# Tuning a nanobody against Imm6

A tyrosine sits on one helix of Imm6, a Clostridium immunity protein, with a glutamate beside it and more acidic residues a turn or two along. This tyrosine lay at the edge of the site covered by a designed nanobody, which a script then mutated. The structures here were computed, and every gain or loss of binding is a prediction rather than a measurement.

Target sequence, possibly one domain of the protein: MIIKLDGICENGKAAVALIMSEITLNSIEQHNTEYKFCRDAIDMCWEWLEGGNVNKYEICSLIANDNKCLADITSNTEDDKLGNKYGTIMISVSYVAWQAYNKENNYHYPQYLEIIDDEYLVELIKDLIEIDKFITEEI

Starting nanobody: QVQLVESGGGLVQPGGRLRLSCAASGFRFRLFIMQWYRQSPGTERELVAAINPFNGKTDYGDSVKGRFTISRDNAKTTVYLEMNSLKPEDTATYYCSALVVAVEYWGRGTQVTVSS

Predicted starting complex, target first:
Amino acid sequence: MIIKLDGICENGKAAVALIMSEITLNSIEQHNTEYKFCRDAIDMCWEWLEGGNVNKYEICSLIANDNKCLADITSNTEDDKLGNKYGTIMISVSYVAWQAYNKENNYHYPQYLEIIDDEYLVELIKDLIEIDKFITEEI
Amino acid sequence: QVQLVESGGGLVQPGGRLRLSCAASGFRFRLFIMQWYRQSPGTERELVAAINPFNGKTDYGDSVKGRFTISRDNAKTTVYLEMNSLKPEDTATYYCSALVVAVEYWGRGTQVTVSS
Repeated sequence: MIIKLDGICENGKAAVALIMSEITLNSIEQHNTEYKFCRDAIDMCWEWLEGGNVNKYEICSLIANDNKCLADITSNTEDDKLGNKYGTIMISVSYVAWQAYNKENNYHYPQYLEIIDDEYLVELIKDLIEIDKFITEEI
Repeated sequence: QVQLVESGGGLVQPGGRLRLSCAASGFRFRLFIMQWYRQSPGTERELVAAINPFNGKTDYGDSVKGRFTISRDNAKTTVYLEMNSLKPEDTATYYCSALVVAVEYWGRGTQVTVSS
């Protein structure tokens, strides 16, 4: 499948990333230990996108920091399927952080964001669609 | 569970060649930067080679440029290191690494010894 982001504005691309994270979070049971952190992280990114009082450093803090972050949640999860879901949310939040830097014309990214671009977002979408297609085709 | 299992190491004479493999499982291989690091006793791990997941862009340590080639096979979830013109200073434990954003996974390593 070919997915192109041509003609979508930068805020629209960030919204696409957040929609991927919403679809992914919907597949995680709400009683799961890390559900609330993921929910709060996605909510913070929506607040940023909607012009709220969230800055790029707060978004980056969701990805990596010395306390609780999506990178640690992902790497510490032993169940492969669940870990992959947290990883998807981490990548989506990372794309939003990358867009937040770009919106300020700040290209001095943290090193872990340097691989993030529109192609990476396209590949994340393709990967998620292939997983969903397999589930659908079982019927 | 994430697994990175290196193989293909061994003893080789100077000027020889080896091909290392790293078989990966437990994560979505296509989304990760794949890397080879090496470490000799008493030294820090150093980057040998890296390959990006989509555009195939590669990067090499200065001491191995022109001699080593990294490649990946997404269908087999395997990354390779072709090592040519091996020198005694290439003797090290070689580690496979997988990186996405701030998440990094490591293999146990495979020994390469270049005996003169």

Numbering runs sequentially along each chain, with no antibody scheme. In the starting model, that tyrosine, the target's Tyr120, hydrogen-bonded to the backbone of the nanobody's Leu31. Arg28 and Arg30, also in CDR1, formed salt bridges with the target's Asp127, while the CDR3 valines lay against Ala71, Thr74, Met90, Ile91, Ser94 and Tyr112 of Imm6.

Every change below is in the nanobody. Each mutant was built from and compared with the best design so far, which I call the template.

## G26N+L31I

The predicted call on G26N+L31I was much weaker binding. In CDR1, Gly26 had grazed the target's Asp80 and Asn84, but asparagine found no lasting partner. Ile31 rested against the target's Glu123, giving up leucine's contacts with Leu124 and Asp127 and the backbone bond to Tyr120. Branching close to the backbone may suit this spot poorly, though either change could be responsible.

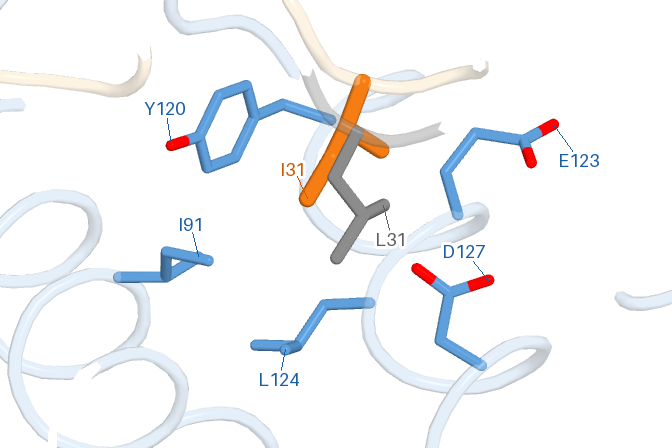
L31I near the target's Tyr120, Glu123, Leu124 and Asp127, with the old side chain gray, the new one orange and target residues blue. Here and below, any dashes link polar atoms that lie close in one sampled model; a bond that most other predictions lack is treated as absent in the text.

## N52R+K57R

My reading of the models is that N52R+K57R strengthened binding, and it became the template. In CDR2, Asn52 had brushed the target's Ile115, and arginine brushed Glu114 as well. Position 57 made no stable contact either way. Extra positive charge plausibly suits this acidic loop of Imm6, but such faint contacts do not explain the gain.

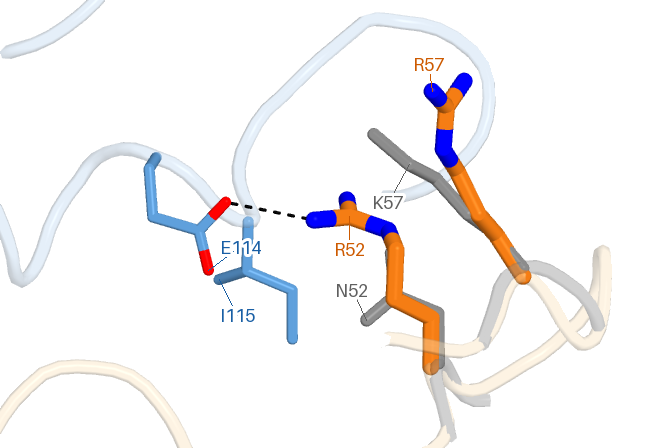
N52R+K57R with the target's Glu114 and Ile115.

## I33L

Relative to the template, I33L was predicted to strongly disfavor the complex. Ile33, in CDR1, had leaned on the target's Ile115, and leucine lost that contact. The two side chains are equal in size and similarly greasy, so the difference probably lay in shape.

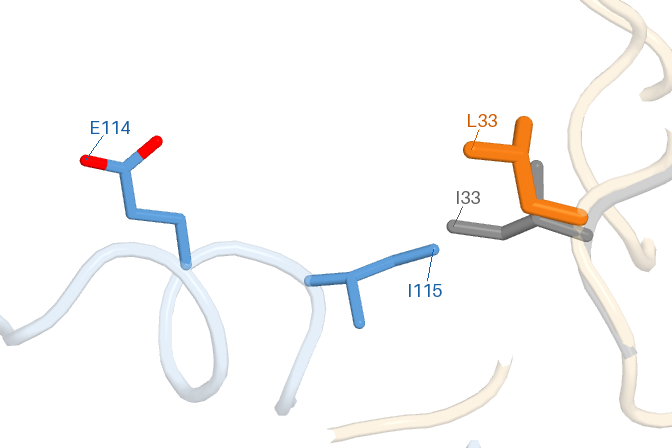
I33L with the target's Glu114 and Ile115.

## G26Y

The G26Y mutant was computed to bind far less favorably than the template. Tyrosine gave up glycine's light touch on the target's Asp80 and Asn84 and settled against nothing. The ring may have been awkward to accommodate, but the contacts say little about why the loss was so large.

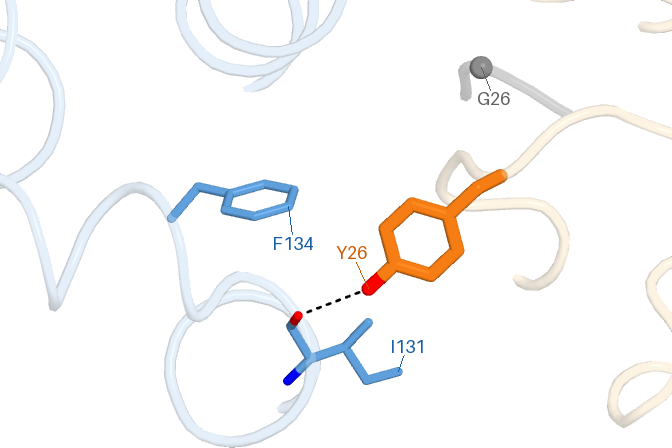
G26Y, with the old binder laid onto the new pose and the target's Ile131 and Phe134 drawn.

## I33V+P53W

For I33V+P53W, the prediction was a large drop in binding. Val33 still reached the target's Ile115, but tryptophan lost the contact that Pro53 of CDR2 had made with it. CDR1 also shifted: Phe29 met the target's Asn84 and Ile91, while Arg28 lost its hydrogen bonds to Asn84 and Thr88, and Leu31 its bond to Tyr120. Replacing a compact proline with so large a ring may have unseated the loops.

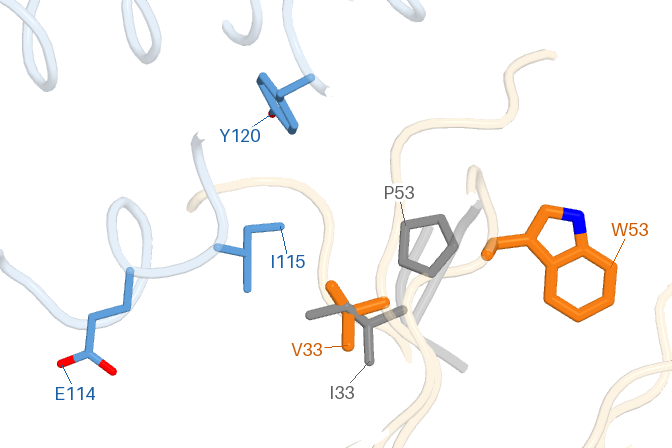
I33V+P53W with the target's Glu114, Ile115 and Tyr120.

## L31R+R52Q

Judging by the models, L31R+R52Q weakened binding. Arg31 kept the backbone bond to the target's Tyr120, added a hydrogen bond to Thr88 and a salt bridge with Asp127, and lay along Ile91. However, the nanobody's Arg28 lost its bonds to Thr88 and the Asn84 backbone, suggesting that the arginines competed. Gln52 also gave up a positive charge and the light contact with the target's Glu114.

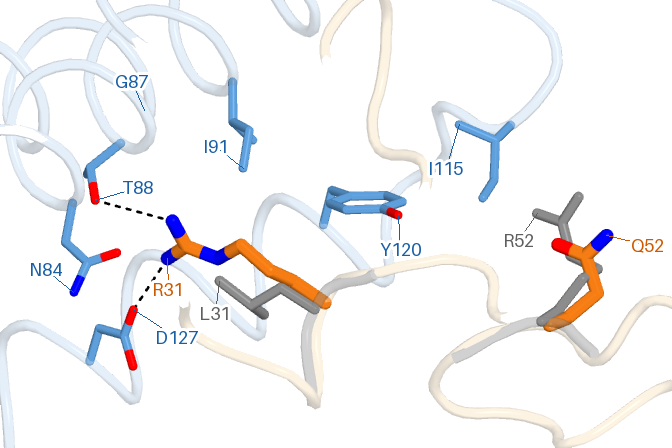
L31R+R52Q with the target's Thr88, Ile91, Ile115, Tyr120 and Asp127.

## V101R

Against the template, V101R looked far less likely to form the complex in the predictions. Val101, in CDR3, had nestled against the target's Met90, Ser94 and Tyr112. With arginine there, the nanobody could not be placed reliably at all. A long, charged side chain was probably a poor match for this snug, largely nonpolar patch.

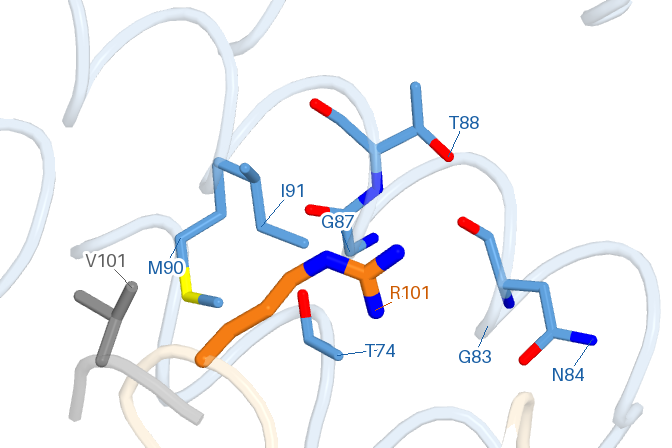
The V101R mutant laid onto the earlier design's pose, near the target's Gly87, Thr88, Met90 and Ile91.

## L31R+I33L

The L31R+I33L mutant was predicted to bind less favorably than the template. Arg31 again engaged the target's Thr88 and Asp127, Arg28 again lost its hydrogen bonds, and Leu33 only skimmed the target's Ile115. The nanobody's Arg30 lost its bridge to Asp127 and came near the like-charged Lys126 of Imm6, although Arg52 gained bonds to Asp117 and the Ile115 backbone. The loss was smaller than with I33L alone, so Arg31 appeared to help in this setting.

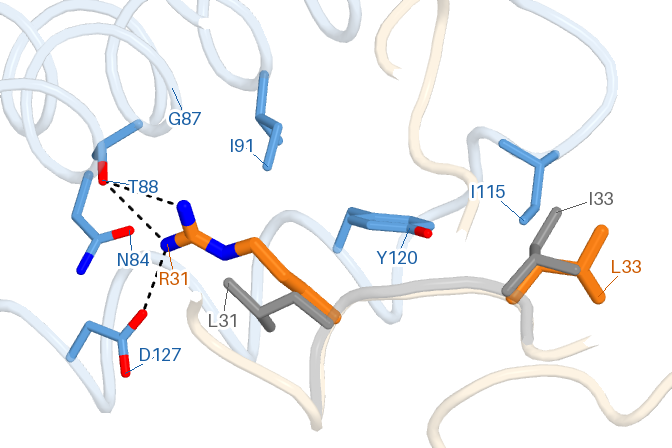
L31R+I33L with the target's Thr88, Ile91, Ile115, Tyr120 and Asp127.

## L31H+I33Q

The computed verdict on L31H+I33Q was essentially no change, and the template stayed. His31 kept the backbone bond to the target's Tyr120 and hydrogen-bonded to Asp127, while Gln33 only grazed Ile115. The nanobody's Arg52 bonded to the target's Asp117 and Ile115 backbone. These polar gains may have offset the looser fit at position 33.

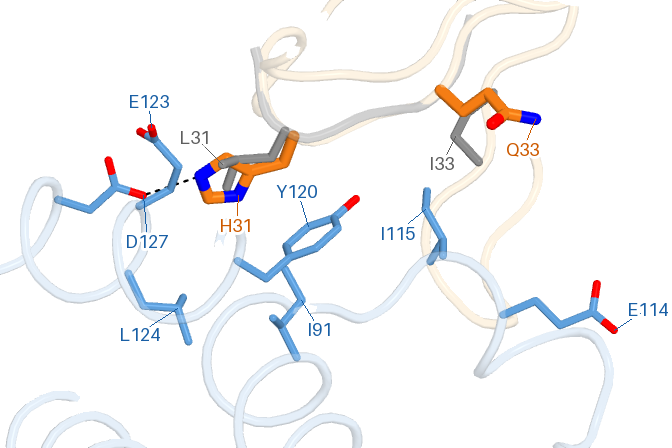
L31H+I33Q with the target's Ile115, Tyr120 and Asp127.

## R30Q+V103K

I read the prediction for R30Q+V103K as much weaker binding. Arg30 had formed salt bridges with the target's Glu123 and Asp127, and Val103 of CDR3 had sat against Ala71, Thr74 and Met90. The mutant yielded no trustworthy bound structure. Removing a charge from an acidic patch and pushing one into a nonpolar patch could each have done the damage.

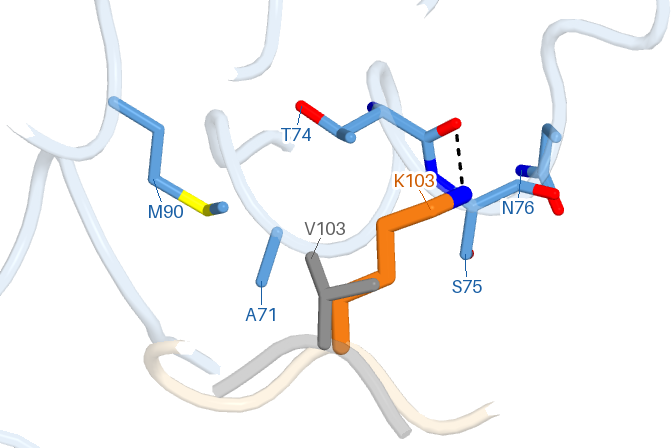
V103K with the target's Ala71, Thr74, Ser75 and Met90.

## R28I+L31R

Compared with the template, R28I+L31R was predicted to favor the complex, and it was carried forward. Ile28 gave up arginine's polar bonds and simply rested on the target's Asn84. Arg31 took over the hydrogen bond to Thr88, paired with Glu123 and Asp127, lay against Ile91 and kept the backbone bond to Tyr120. Arg52 also bonded to the target's Asp117 and Ile115 backbone.

Both earlier Arg31 mutants had kept Arg28, so one arginine may serve this spot better than two rivals. Those mutants carried other changes, however, which leaves this an inference.

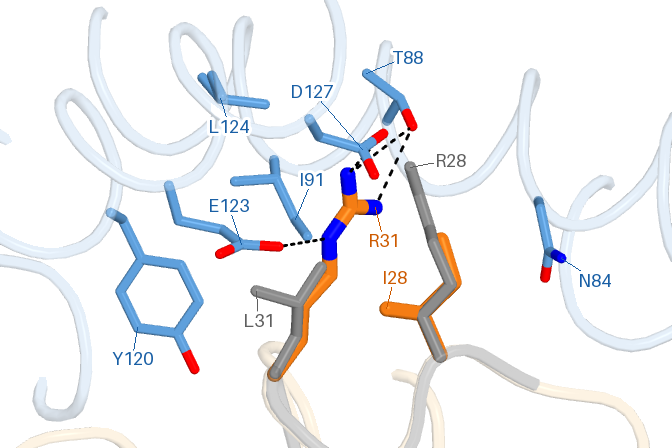
R28I+L31R with the target's Asn84, Thr88, Ile91, Tyr120, Glu123 and Asp127.

## R30G+R31L

In simulations, R30G+R31L was predicted to bind far less favorably than the new template, with no dependable placement on Imm6. Both arginines had been paired with the target's Glu123 and Asp127. Leucine had served at position 31 before, but with arginines at 28 and 30. Now none of the three remained, which probably left the acidic helix without a partner.

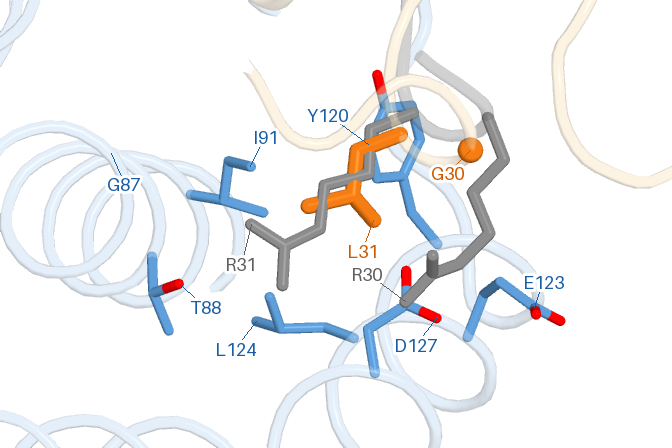
R30G+R31L with the target's Thr88, Tyr120, Glu123 and Asp127.

## G26K+I28A

G26K+I28A was predicted to do little to binding, and was not kept. Lys26 found no regular partner, and Ala28 only brushed the target's Asn84, where isoleucine had rested. Arg31 gained a bond to the Asn84 backbone but left Ile91, and the nanobody's Gln1 lost its backbone bond to the target's Glu78. Apparently neither Gly26 nor Ile28 was indispensable.

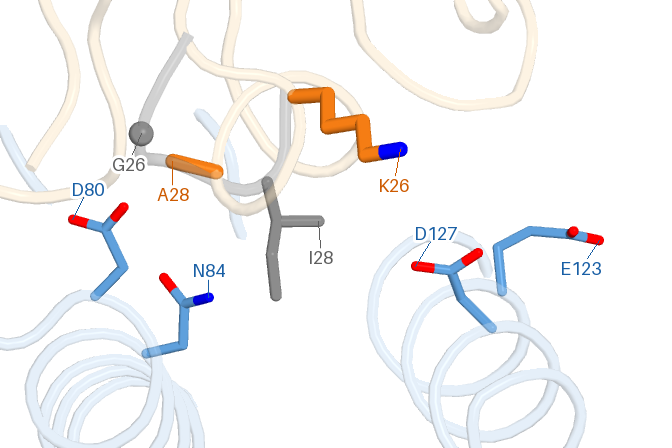
G26K+I28A with the target's Asp80, Asn84, Glu123 and Asp127.

## V100S+V101I

The models suggest that V100S+V101I weakened binding severely. In CDR3, Val100 had touched the target's Ile91 and Tyr120, and Val101 its Met90, Ser94 and Tyr112. The mutant could not be positioned with any certainty. Serine removed nonpolar surface and isoleucine added bulk, and either might have spoiled a close fit.

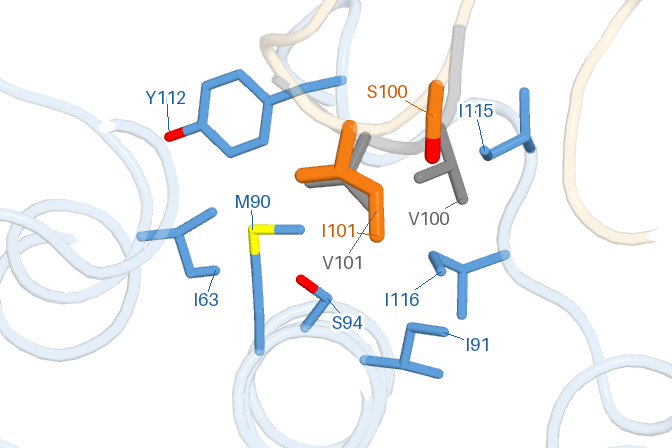
V100S+V101I with the target's Met90, Ile91, Ser94 and Tyr112.

## L99G

Relative to the template, L99G favored the complex in the predictions, and it became the next template. Position 99, in CDR3, only skimmed the target's Ile115 as either leucine or glycine. The new contacts were elsewhere: Ile28 met the target's Phe134, Arg30 paired with Glu138, and Asn55 of CDR2 hydrogen-bonded to Glu119. Removing the side chain may have let the loops settle differently.

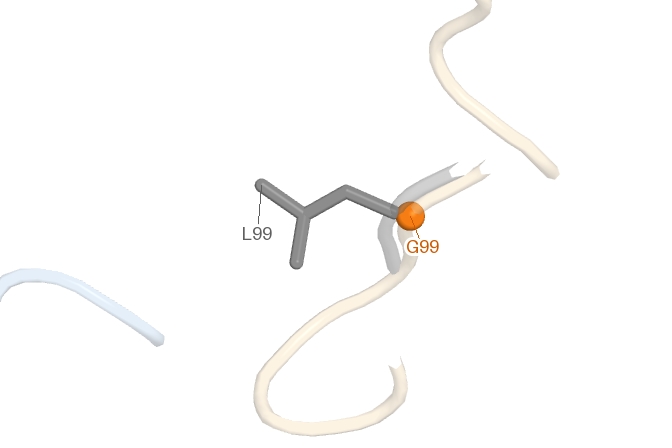
L99G, with no target residue close enough to be drawn.

## G26H+G99V

From the modelled complex, the G26H+G99V mutant was expected to bind less favorably than the template. His26 gained a hydrogen bond to the target's Asp80, but the nanobody's Gln1 lost its backbone bonds to Asp80 and Glu78, and Ile28 left the target's Phe134. Val99 merely grazed Ile115 of Imm6. Histidine may have displaced the N-terminus, or valine may have undone the benefit of glycine.

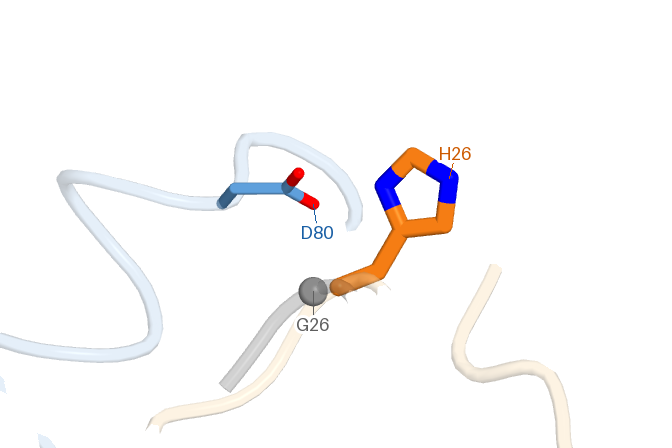
G26H with the target's Asp80.

## R31W+I33K

The predicted call on R31W+I33K was a large loss of binding. Trp31 lay against the target's Thr88, Ile91 and Leu124 and kept the backbone bond to Tyr120, but lost the Thr88 hydrogen bond and traded the Asp127 salt bridge for a hydrogen bond. Lys33 hardly reached the target's Ile115, and Arg30 lost its bridge to Glu138. Weaker charge pairing and looser packing may both have contributed.

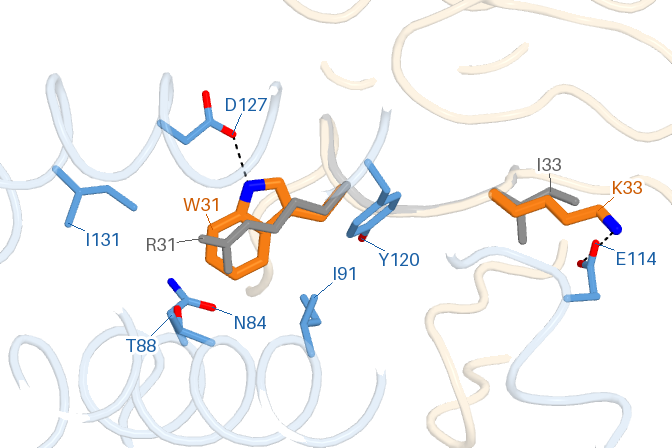
R31W+I33K with the target's Thr88, Ile91, Tyr120 and Asp127.

## What Imm6 wants from a binder

The best design carried R28I+L31R+N52R+K57R+L99G. It was predicted to bind far better than the starting nanobody, with a confidently modelled interface.

Final nanobody: QVQLVESGGGLVQPGGRLRLSCAASGFIFRRFIMQWYRQSPGTERELVAAIRPFNGRTDYGDSVKGRFTISRDNAKTTVYLEMNSLKPEDTATYYCSAGVVAVEYWGRGTQVTVSS

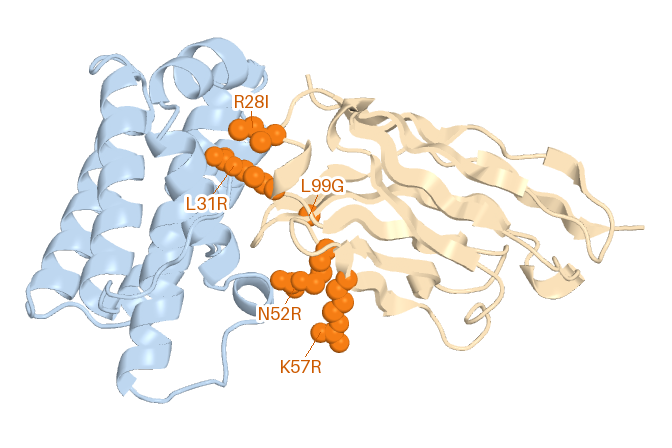
The final complex, with Imm6 pale blue, the nanobody pale orange and the side chains that differ from the start as orange spheres.

The predictions favor positive charge facing the target's acidic residues. Arg30 and Arg31 of the nanobody shared Asp127, with Arg30 also reaching Glu138, and Arg31 bonding to Thr88 and, through its backbone, Tyr120. Arg31 fared best alongside a nonpolar residue at position 28. In CDR2, Arg52 paired with the target's Asp117, while Arg57 had no evident role.

They also favor compact nonpolar side chains elsewhere: the nanobody's valines at 100, 101 and 103 over the surface around the target's Met90, Ile91 and Tyr112, and its Ile33 and Pro53 against Ile115. At position 99, glycine did better than leucine.

The models argue against charge at the CDR3 valines, stripping the arginines from CDR1, leucine at 33, and large rings at 26 or 53, though several of these were tested only in pairs. A new bond was no guarantee of a predicted gain, particularly when neighboring residues lost theirs.